User: The target is a MarR family transcriptional regulator from Gammaproteobacteria, and the binder is a nanobody. Where do they meet?

Target: MKTLNPRGKTLVELWLASERLSARIDHSLGAVHGIGYVEFMVLYQLASSPDQRMRRVDLASAIGRTASGVTRLLKPMEKIGLVERDVSERDARVSLVALTRTGRSRLDEALTTVNELGARLTNALGDSQLDSAAAALAILRD

Starting binder: QVQLQESGGGLVQAGGSLRLSCAASGSNFKNVEMGWYRQAPGKQREFVAISGPYLINYAGSVKGRFTISRDNAKNTVYLQMNSLEPEDTAVYYCNVRIYGRSYWGQGTQVTVSA

Backbone model:
């Protein structure tokens, strides 16, 4: 009978923790700001990109979604003015998704909620544990 | 294309200070996450510090001794390293993350003698 070794068990625990925490974050963001966690991550990725814009394919890769899934996600966000379609100055055939002023404002408001959730959802971790976890995740997300 | 050039490494005695610089080119880096990693001989590369639009963070082993900063006009990120210890001896690598992808410099050697 095969069992998980410590590294394999770590991957399984990461998935379980991520699913549980994401569900709580998604619920709170929806209730307070009218956007889910994946919409928050779209805004966060755009805000952290050159000129606050990305090609649709790069955004899909960054959030672990298909190109069609991102298109479906972006439509309602565009309709309420959080993002907009743009074109590359270097190549007009390149379609970009750009963060709007409204989208940036919504992101900034949502960051407050994420910080409050972080305090509650990680309160069982000491400062040293939190620092170690953040360092490990920074390596793993490369 | 994205290019990263580290500088400022060298030999320093324990307790001393160094300031590393990384000049970036080939993109607009204003909102981009930029940071530092290091690798000692025979060890894995490890996180040191990161600076982004919403986040500045440090490895626990360098908190209080190292400071990351940036000059967006020069597309340059800095690592001020104070109270250096022999355990800080490593090649230090500049990192930028654009569209979820990491780009790396060639590294600069920091050697801290006892």
């Amino acid at each position: 009978m095969k069992t998980l070794n410590p590294r394999g068990k770590t991957l399984v625990e990461l998935w379980l923790a991520s699913e549980r925490l994401s569900a709580r974050i998604d619920h709170s963001l929806g209730a307070v700001h009218g956007i889910g966690y994946v919409e928050f991550m779209v805004l966060y990725q755009l805000a952290s990109s050159p000129d606050q814009r990305m090609r649709r394919v790069d955004l899909a890769s960054a959030i672990g979604r298909t190109a069609s899934g991102v298109t479906r996600l972006l439509k309602p966000m565009e309709k309420i003015g959080l993002v907009e379609r743009d074109v590359s100055e270097r190549d007009a055939r390149v379609s970009l998704v750009a963060l709007t002023r409204t989208g940036r404002s919504r992101l900034d408001e949502a960051l407050t909620t994420v910080n409050e959730l972080g305090a509650r959802l990680t309160n069982a971790l000491g400062d040293s544990q939190l620092d170690s976890a953040a360092a490990a995740l920074a390596i793993l997300r490369d | 294309q994205v290019q990263l050039q580290e500088s400022g490494g060298g030999l320093v005695q324990a307790g001393g200070s160094l300031r590393l610089s990384c000049a970036a080119s080939g993109s607009n880096f204003k909102n981009v996450e930029m940071g530092w990693y290091r690798q000692a001989p025979g060890k894995q590369r490890e996180f040191v510090a990161i600076s982004g639009p919403y986040l500045i963070n440090y490895a626990g082993s360098v908190k209080g001794r190292f400071t990351i900063s940036r000059d967006n006009a020069k597309n340059t990120v800095y690592l001020q390293m104070n109270s250096l210890e022999p355990e800080d001896t490593a090649v230090y690598y500049c990192n930028v993350r654009i569209y979820g992808r990491s780009y790396w410099g060639q590294g600069t050697q920091v050697t801290v003698s006892a």

Reply: The site is mostly helical. It includes the target's Y44, A47, L107 and L111, a loop from S49 to Q52, and a stretch from L130 to D142 bearing charged D131, R141 and D142. Numbering runs sequentially along each chain, not by an antibody scheme. All structures and binding effects here are computed, and none is measured. The best design so far, initially the starting binder, serves as the template.

User: With E to K at position 33 and R to L at 97, does the binder become less sticky?

Reply: Yes, it is predicted to be far less sticky, with no reliable pose. In the template, binder E33 pairs with target R141, and binder R97 with target D142. Both salt bridges are given up, and lysine may also repel R141.

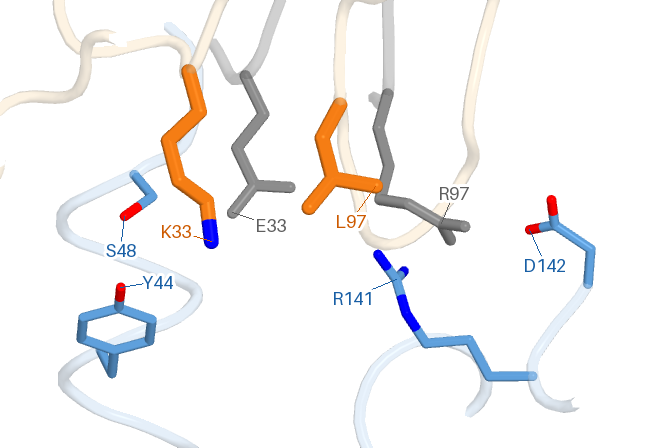
R to L at 97 and E to K at 33 near target Y44, S48, R141 and D142, with old side chains gray, new ones orange and target residues blue. In every panel, a dashed line is a polar contact in that particular model; the description keeps to bonds found in a majority of the models.

User: Is complex formation favoured or disfavoured by N to R at 28 and R to K at 97?

Reply: Disfavoured, in the prediction. In CDR1, R28 turns a hydrogen bond with target D51 into a salt bridge. But the shorter K97 only grazes target R141 and D142, and binder E33 loses its salt bridge, which may outweigh the gain.

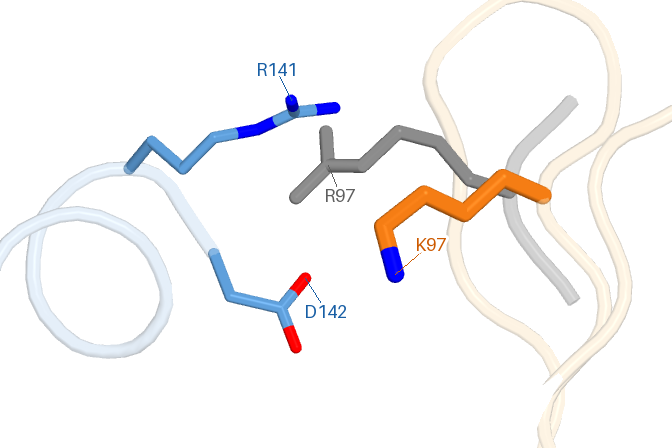
R to K at 97, beside target R141 and D142.

User: How's binding affected by V to Q at 32 and N to M at 57?

Reply: Very negatively, as modelled, with no dependable placement. Binder V32 rests against target P50, a nonpolar contact that glutamine may suit poorly. N57 only brushes target A134, but either change could be responsible.

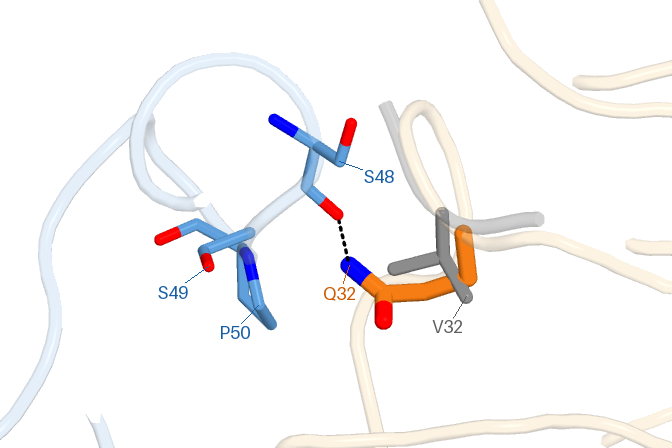
V to Q at 32, beside target S48, S49 and P50.

User: Do P to Y at 53 and Y to W at 54 strengthen or weaken the complex?

Reply: Neither, by prediction, so the template stays. In CDR2, Y53 trades contact with target S48 for A47 and R104. W54 still lies against target Y44, A47, L107 and L111, but loses tyrosine's hydrogen bond to D108. Gains and losses may cancel.

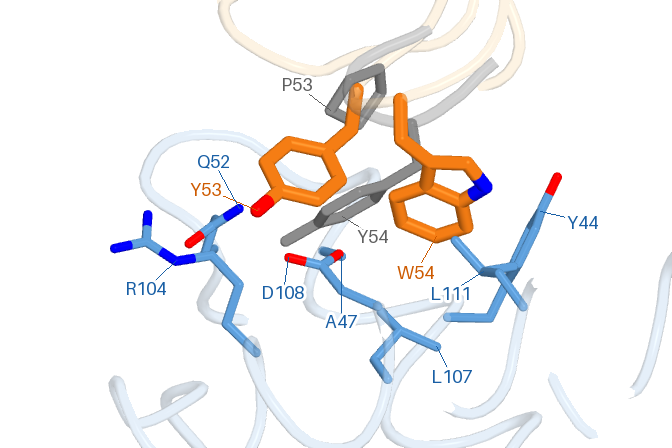
Y to W at 54 and P to Y at 53 near target Y44, A47, R104 and D108, with the old binder overlaid on the new pose.

User: How does the design with N to D at 31, Y to A at 54 and I to M at 98 stack up against the template?

Reply: Behind it in predicted binding. Alanine is too small to fill Y54's hydrophobic patch and cannot bond to target D108. Binder D31 brings a negative charge near target D51, while M98 keeps the contact with target P50. The first two changes are the likelier culprits.

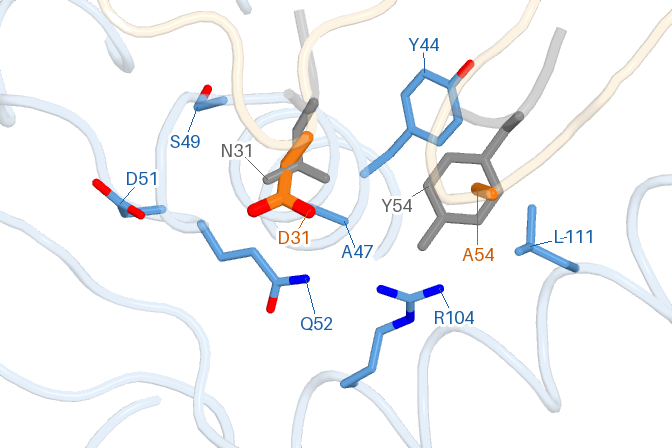
Y to A at 54 and N to D at 31, near target Y44, D51, Q52 and L111.

User: Does the design with K to R at 30 and P to K at 53 bind less well than the template?

Reply: No, it is predicted to bind better and becomes the template. Binder K30 has no lasting contact, whereas R30 forms a salt bridge with target D51. K53 gives up proline's contact with target S48 and only skims A47 and Q52, so the salt bridge is the more plausible cause.

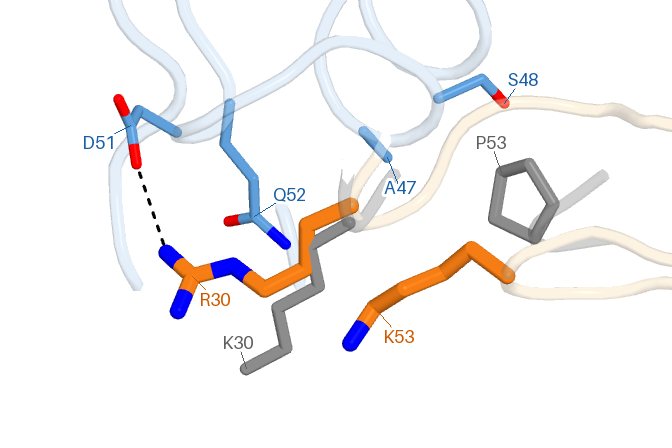
P to K at 53 and K to R at 30, near target A47, S48, D51 and Q52.

User: With I to T at 56, R to Q at 97 and Y to N at 99, does the binder become less sticky?

Reply: No, it is predicted to be stickier, and all three changes carry forward. In CDR3, Q97 replaces a positive charge beside target R141 with a hydrogen bond to it, probably relieving repulsion. Binder S102 leaves target D142 and bonds to the backbone of A138 and R141. N99 keeps tyrosine's contacts with target M54 and D58 but not S49 and P50. Position 56 stays out of steady contact.

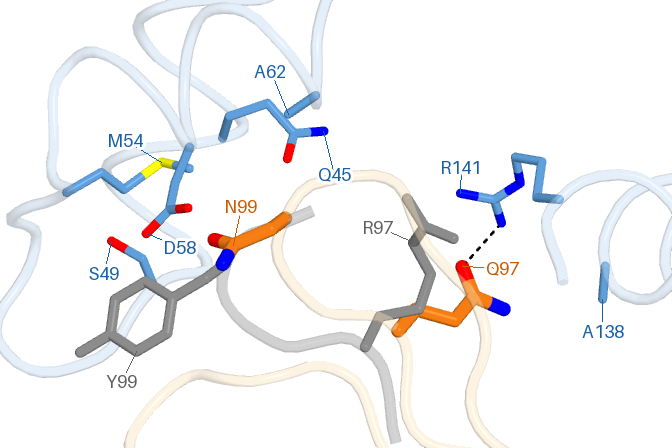
Y to N at 99 and R to Q at 97, near target M54, D58 and R141.

User: Is complex formation favoured or disfavoured by N to F at 28 and R to Y at 101?

Reply: Strongly disfavoured, and the predicted pose is uncertain. Binder N28 sits against target P50, and R101 lightly touches target R141 and D142. Aromatic rings may fit poorly here, but these modest contacts don't explain so large a drop.

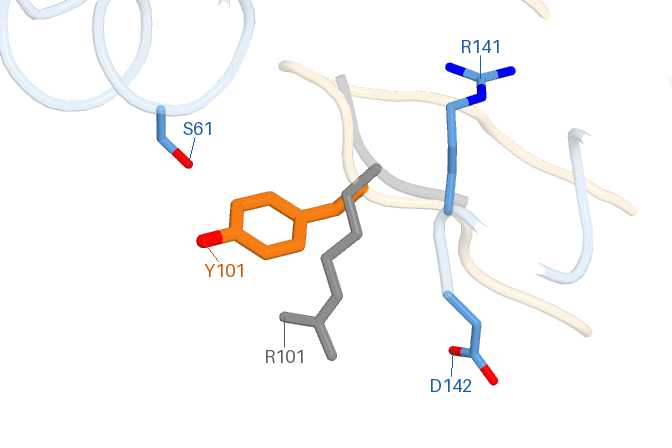
R to Y at 101 near target S61, R141 and D142, overlaid on the template's pose.

User: How's binding affected by L to I at 55 and Q to R at 97?

Reply: Negatively, as computed. Position 55 loses only a faint contact with target Y44. Binder R97 again puts like charge beside target R141, and S102 swaps its bonds to the target backbone for one to D142. That supports glutamine at 97, though the change is not isolated.

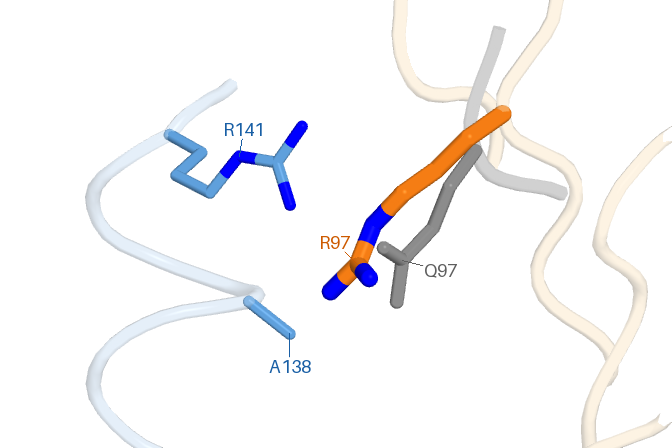
Q to R at 97, beside target A138 and R141.

User: Do R to I at 101 and S to L at 102 strengthen or weaken the complex?

Reply: They are predicted to weaken it greatly, leaving no trustworthy pose. Leucine lacks the hydroxyl with which binder S102 bonds to the backbone of target A138, and isoleucine removes a positive charge near target D142. Either could matter.

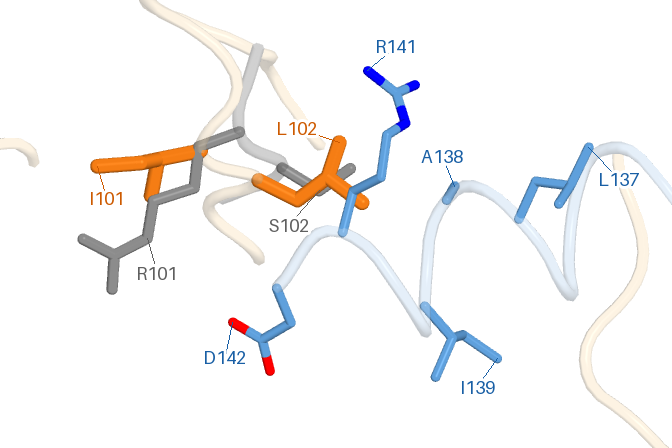
S to L at 102 and R to I at 101 near target A138, R141 and D142, overlaid on the template's pose.

User: How does the design with Y to S at 54, R to N at 101 and S to A at 102 stack up?

Reply: Far behind the template in predicted binding, without a settled pose. The binder gives up the ring against target L107 and L111, the hydroxyl bonded to target A138 and the charge near target D142. Their shares cannot be separated.

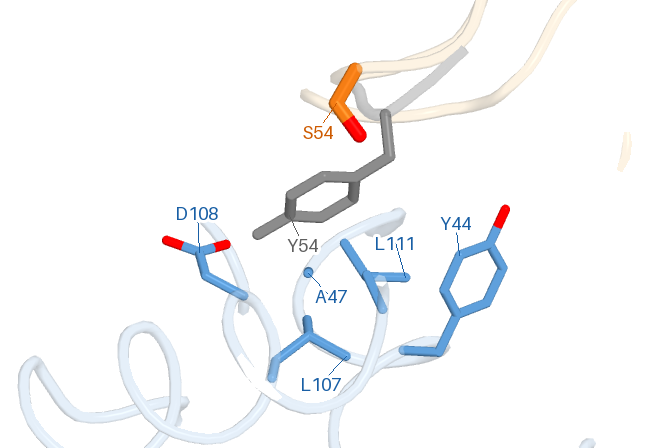
Y to S at 54 near target A47, L107, D108 and L111, overlaid on the template's pose.

User: Does the design with G to F at 100 and R to I at 101 bind less well?

Reply: Yes, far less well by prediction, and its placement is unclear. Binder G100 just grazes target Q45, A62 and R141. Phenylalanine might crowd them or restrict the CDR3 turn, and R101 is again missing.

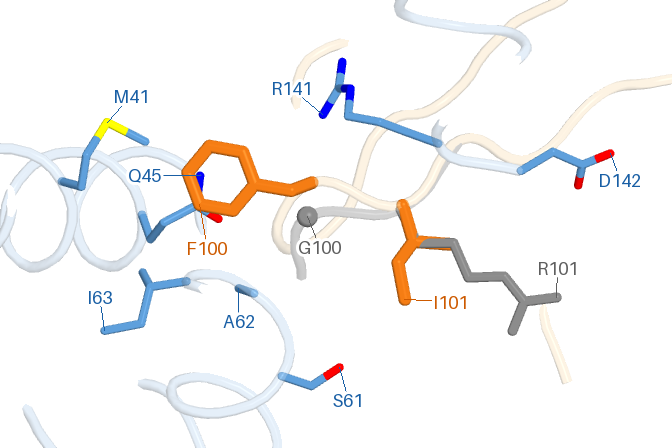
G to F at 100 and R to I at 101 near target Q45, A62, R141 and D142, overlaid on the template's pose.

User: With Q to R at 97, N to Y at 99 and R to L at 101, does the binder become less sticky?

Reply: Yes, it is expected to be much less sticky. Binder Y99 regains target S49 and P50, but R97 restores like charge beside target R141, and L101 has no stable contact. An earlier template carries both R97 and Y99, which casts suspicion on losing R101.

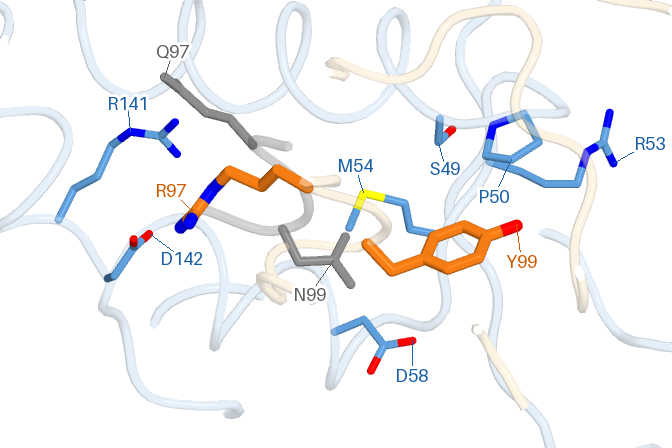
N to Y at 99 and Q to R at 97, near target S49, P50, M54, D58 and R141.

User: Is complex formation favoured or disfavoured by V to S at 32 and Q to P at 97?

Reply: Heavily disfavoured in the model, with no credible pose. Serine offers target P50 less nonpolar surface than valine. Proline cannot make glutamine's hydrogen bond to target R141 and may distort the base of CDR3.

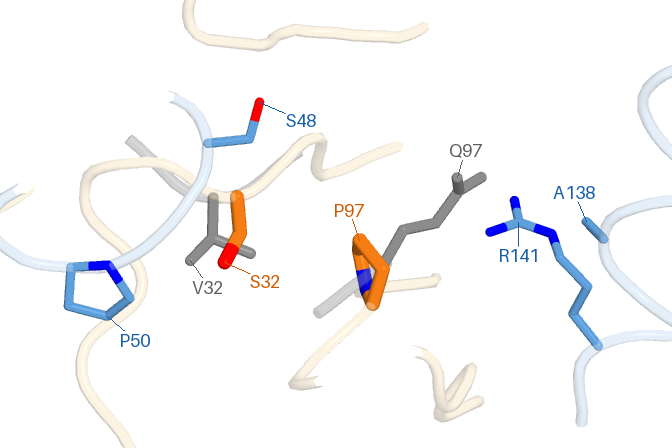
Q to P at 97 and V to S at 32 near target P50 and R141, overlaid on the template's pose.

User: How's binding affected by K to V at 53 and N to R at 57?

Reply: Positively, as predicted, and this becomes the template. Binder N57 has no steady partner, while the longer, positive R57 forms a salt bridge with target D131 and a hydrogen bond to the backbone of L130. V53, like the lysine, makes only glancing contact, and binder Y54 gains a hydrogen bond to target R104. R57 probably contributes most.

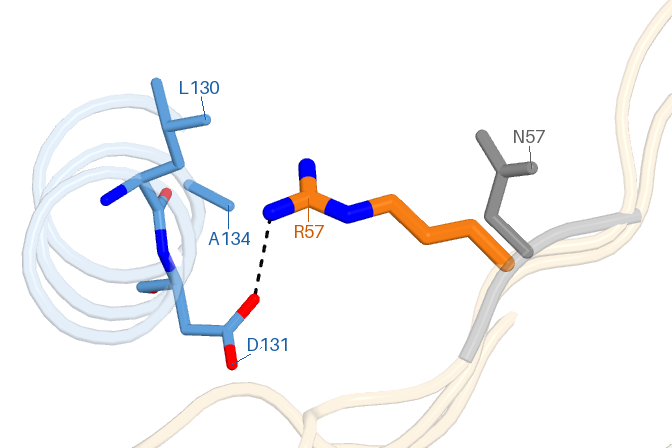
N to R at 57, beside target L130, D131 and A134.

User: Do S to I at 27 and S to R at 102 strengthen or weaken the complex?

Reply: They weaken it sharply in the prediction, and the pose is unresolved. Binder S27 has no regular target contact, so position 102 is more suspect. Arginine there replaces the small hydroxyl bonded to target A138 with a bulky positive group near R141.

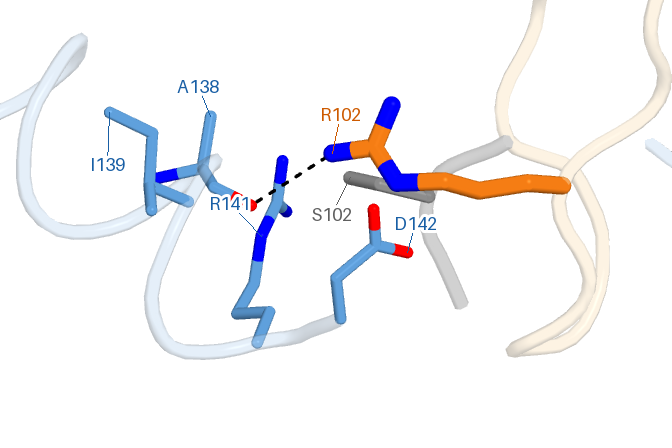
S to R at 102, beside target A138, I139, R141 and D142.

User: Which design is best overall?

Reply: The one carrying R30, V53, T56, R57, Q97 and N99. It is predicted to bind far better than the start, with a confidently modelled interface.

Final binder: QVQLQESGGGLVQAGGSLRLSCAASGSNFRNVEMGWYRQAPGKQREFVAISGVYLTRYAGSVKGRFTISRDNAKNTVYLQMNSLEPEDTAVYYCNVQINGRSYWGQGTQVTVSA

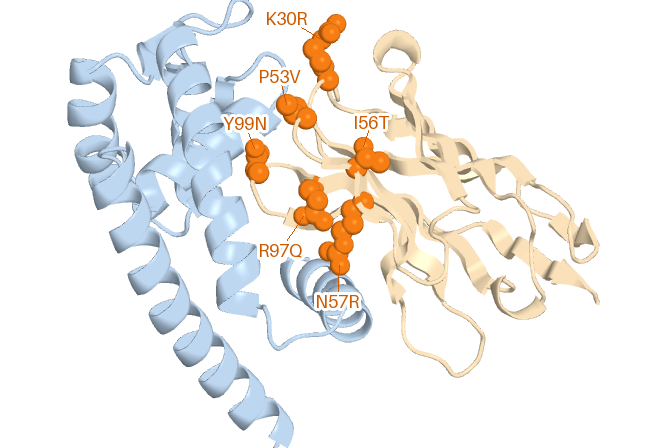
The whole final complex, with the target pale blue, the binder pale orange and side chains that differ from the start as orange spheres.

User: What does this target want from a binder?

Reply: The predictions favour an aromatic residue at binder position 54 against target Y44, A47, L107 and L111, with tyrosine also bonding to R104 and D108. They favour arginine at 57 for target D131, and neutral glutamine at 97 and small, polar serine at 102 around target R141. Binder V32 covers target P50, N99 meets M54 and D58, and E33 bonds to Y44. Framework Y37, F47 and W104 lie along the target helix from D131 to I139.

Arginine at 30 arrives with a predicted gain, though its salt bridge is absent from the final interface. R101 seems worth keeping despite its light contacts, since every design replacing it falls far behind. The predictions argue against small residues at 54, polar ones at 32, bulk at 100 or 102, and like charges beside target R141 or D51. Changes always come in groups here, so each preference remains an inference.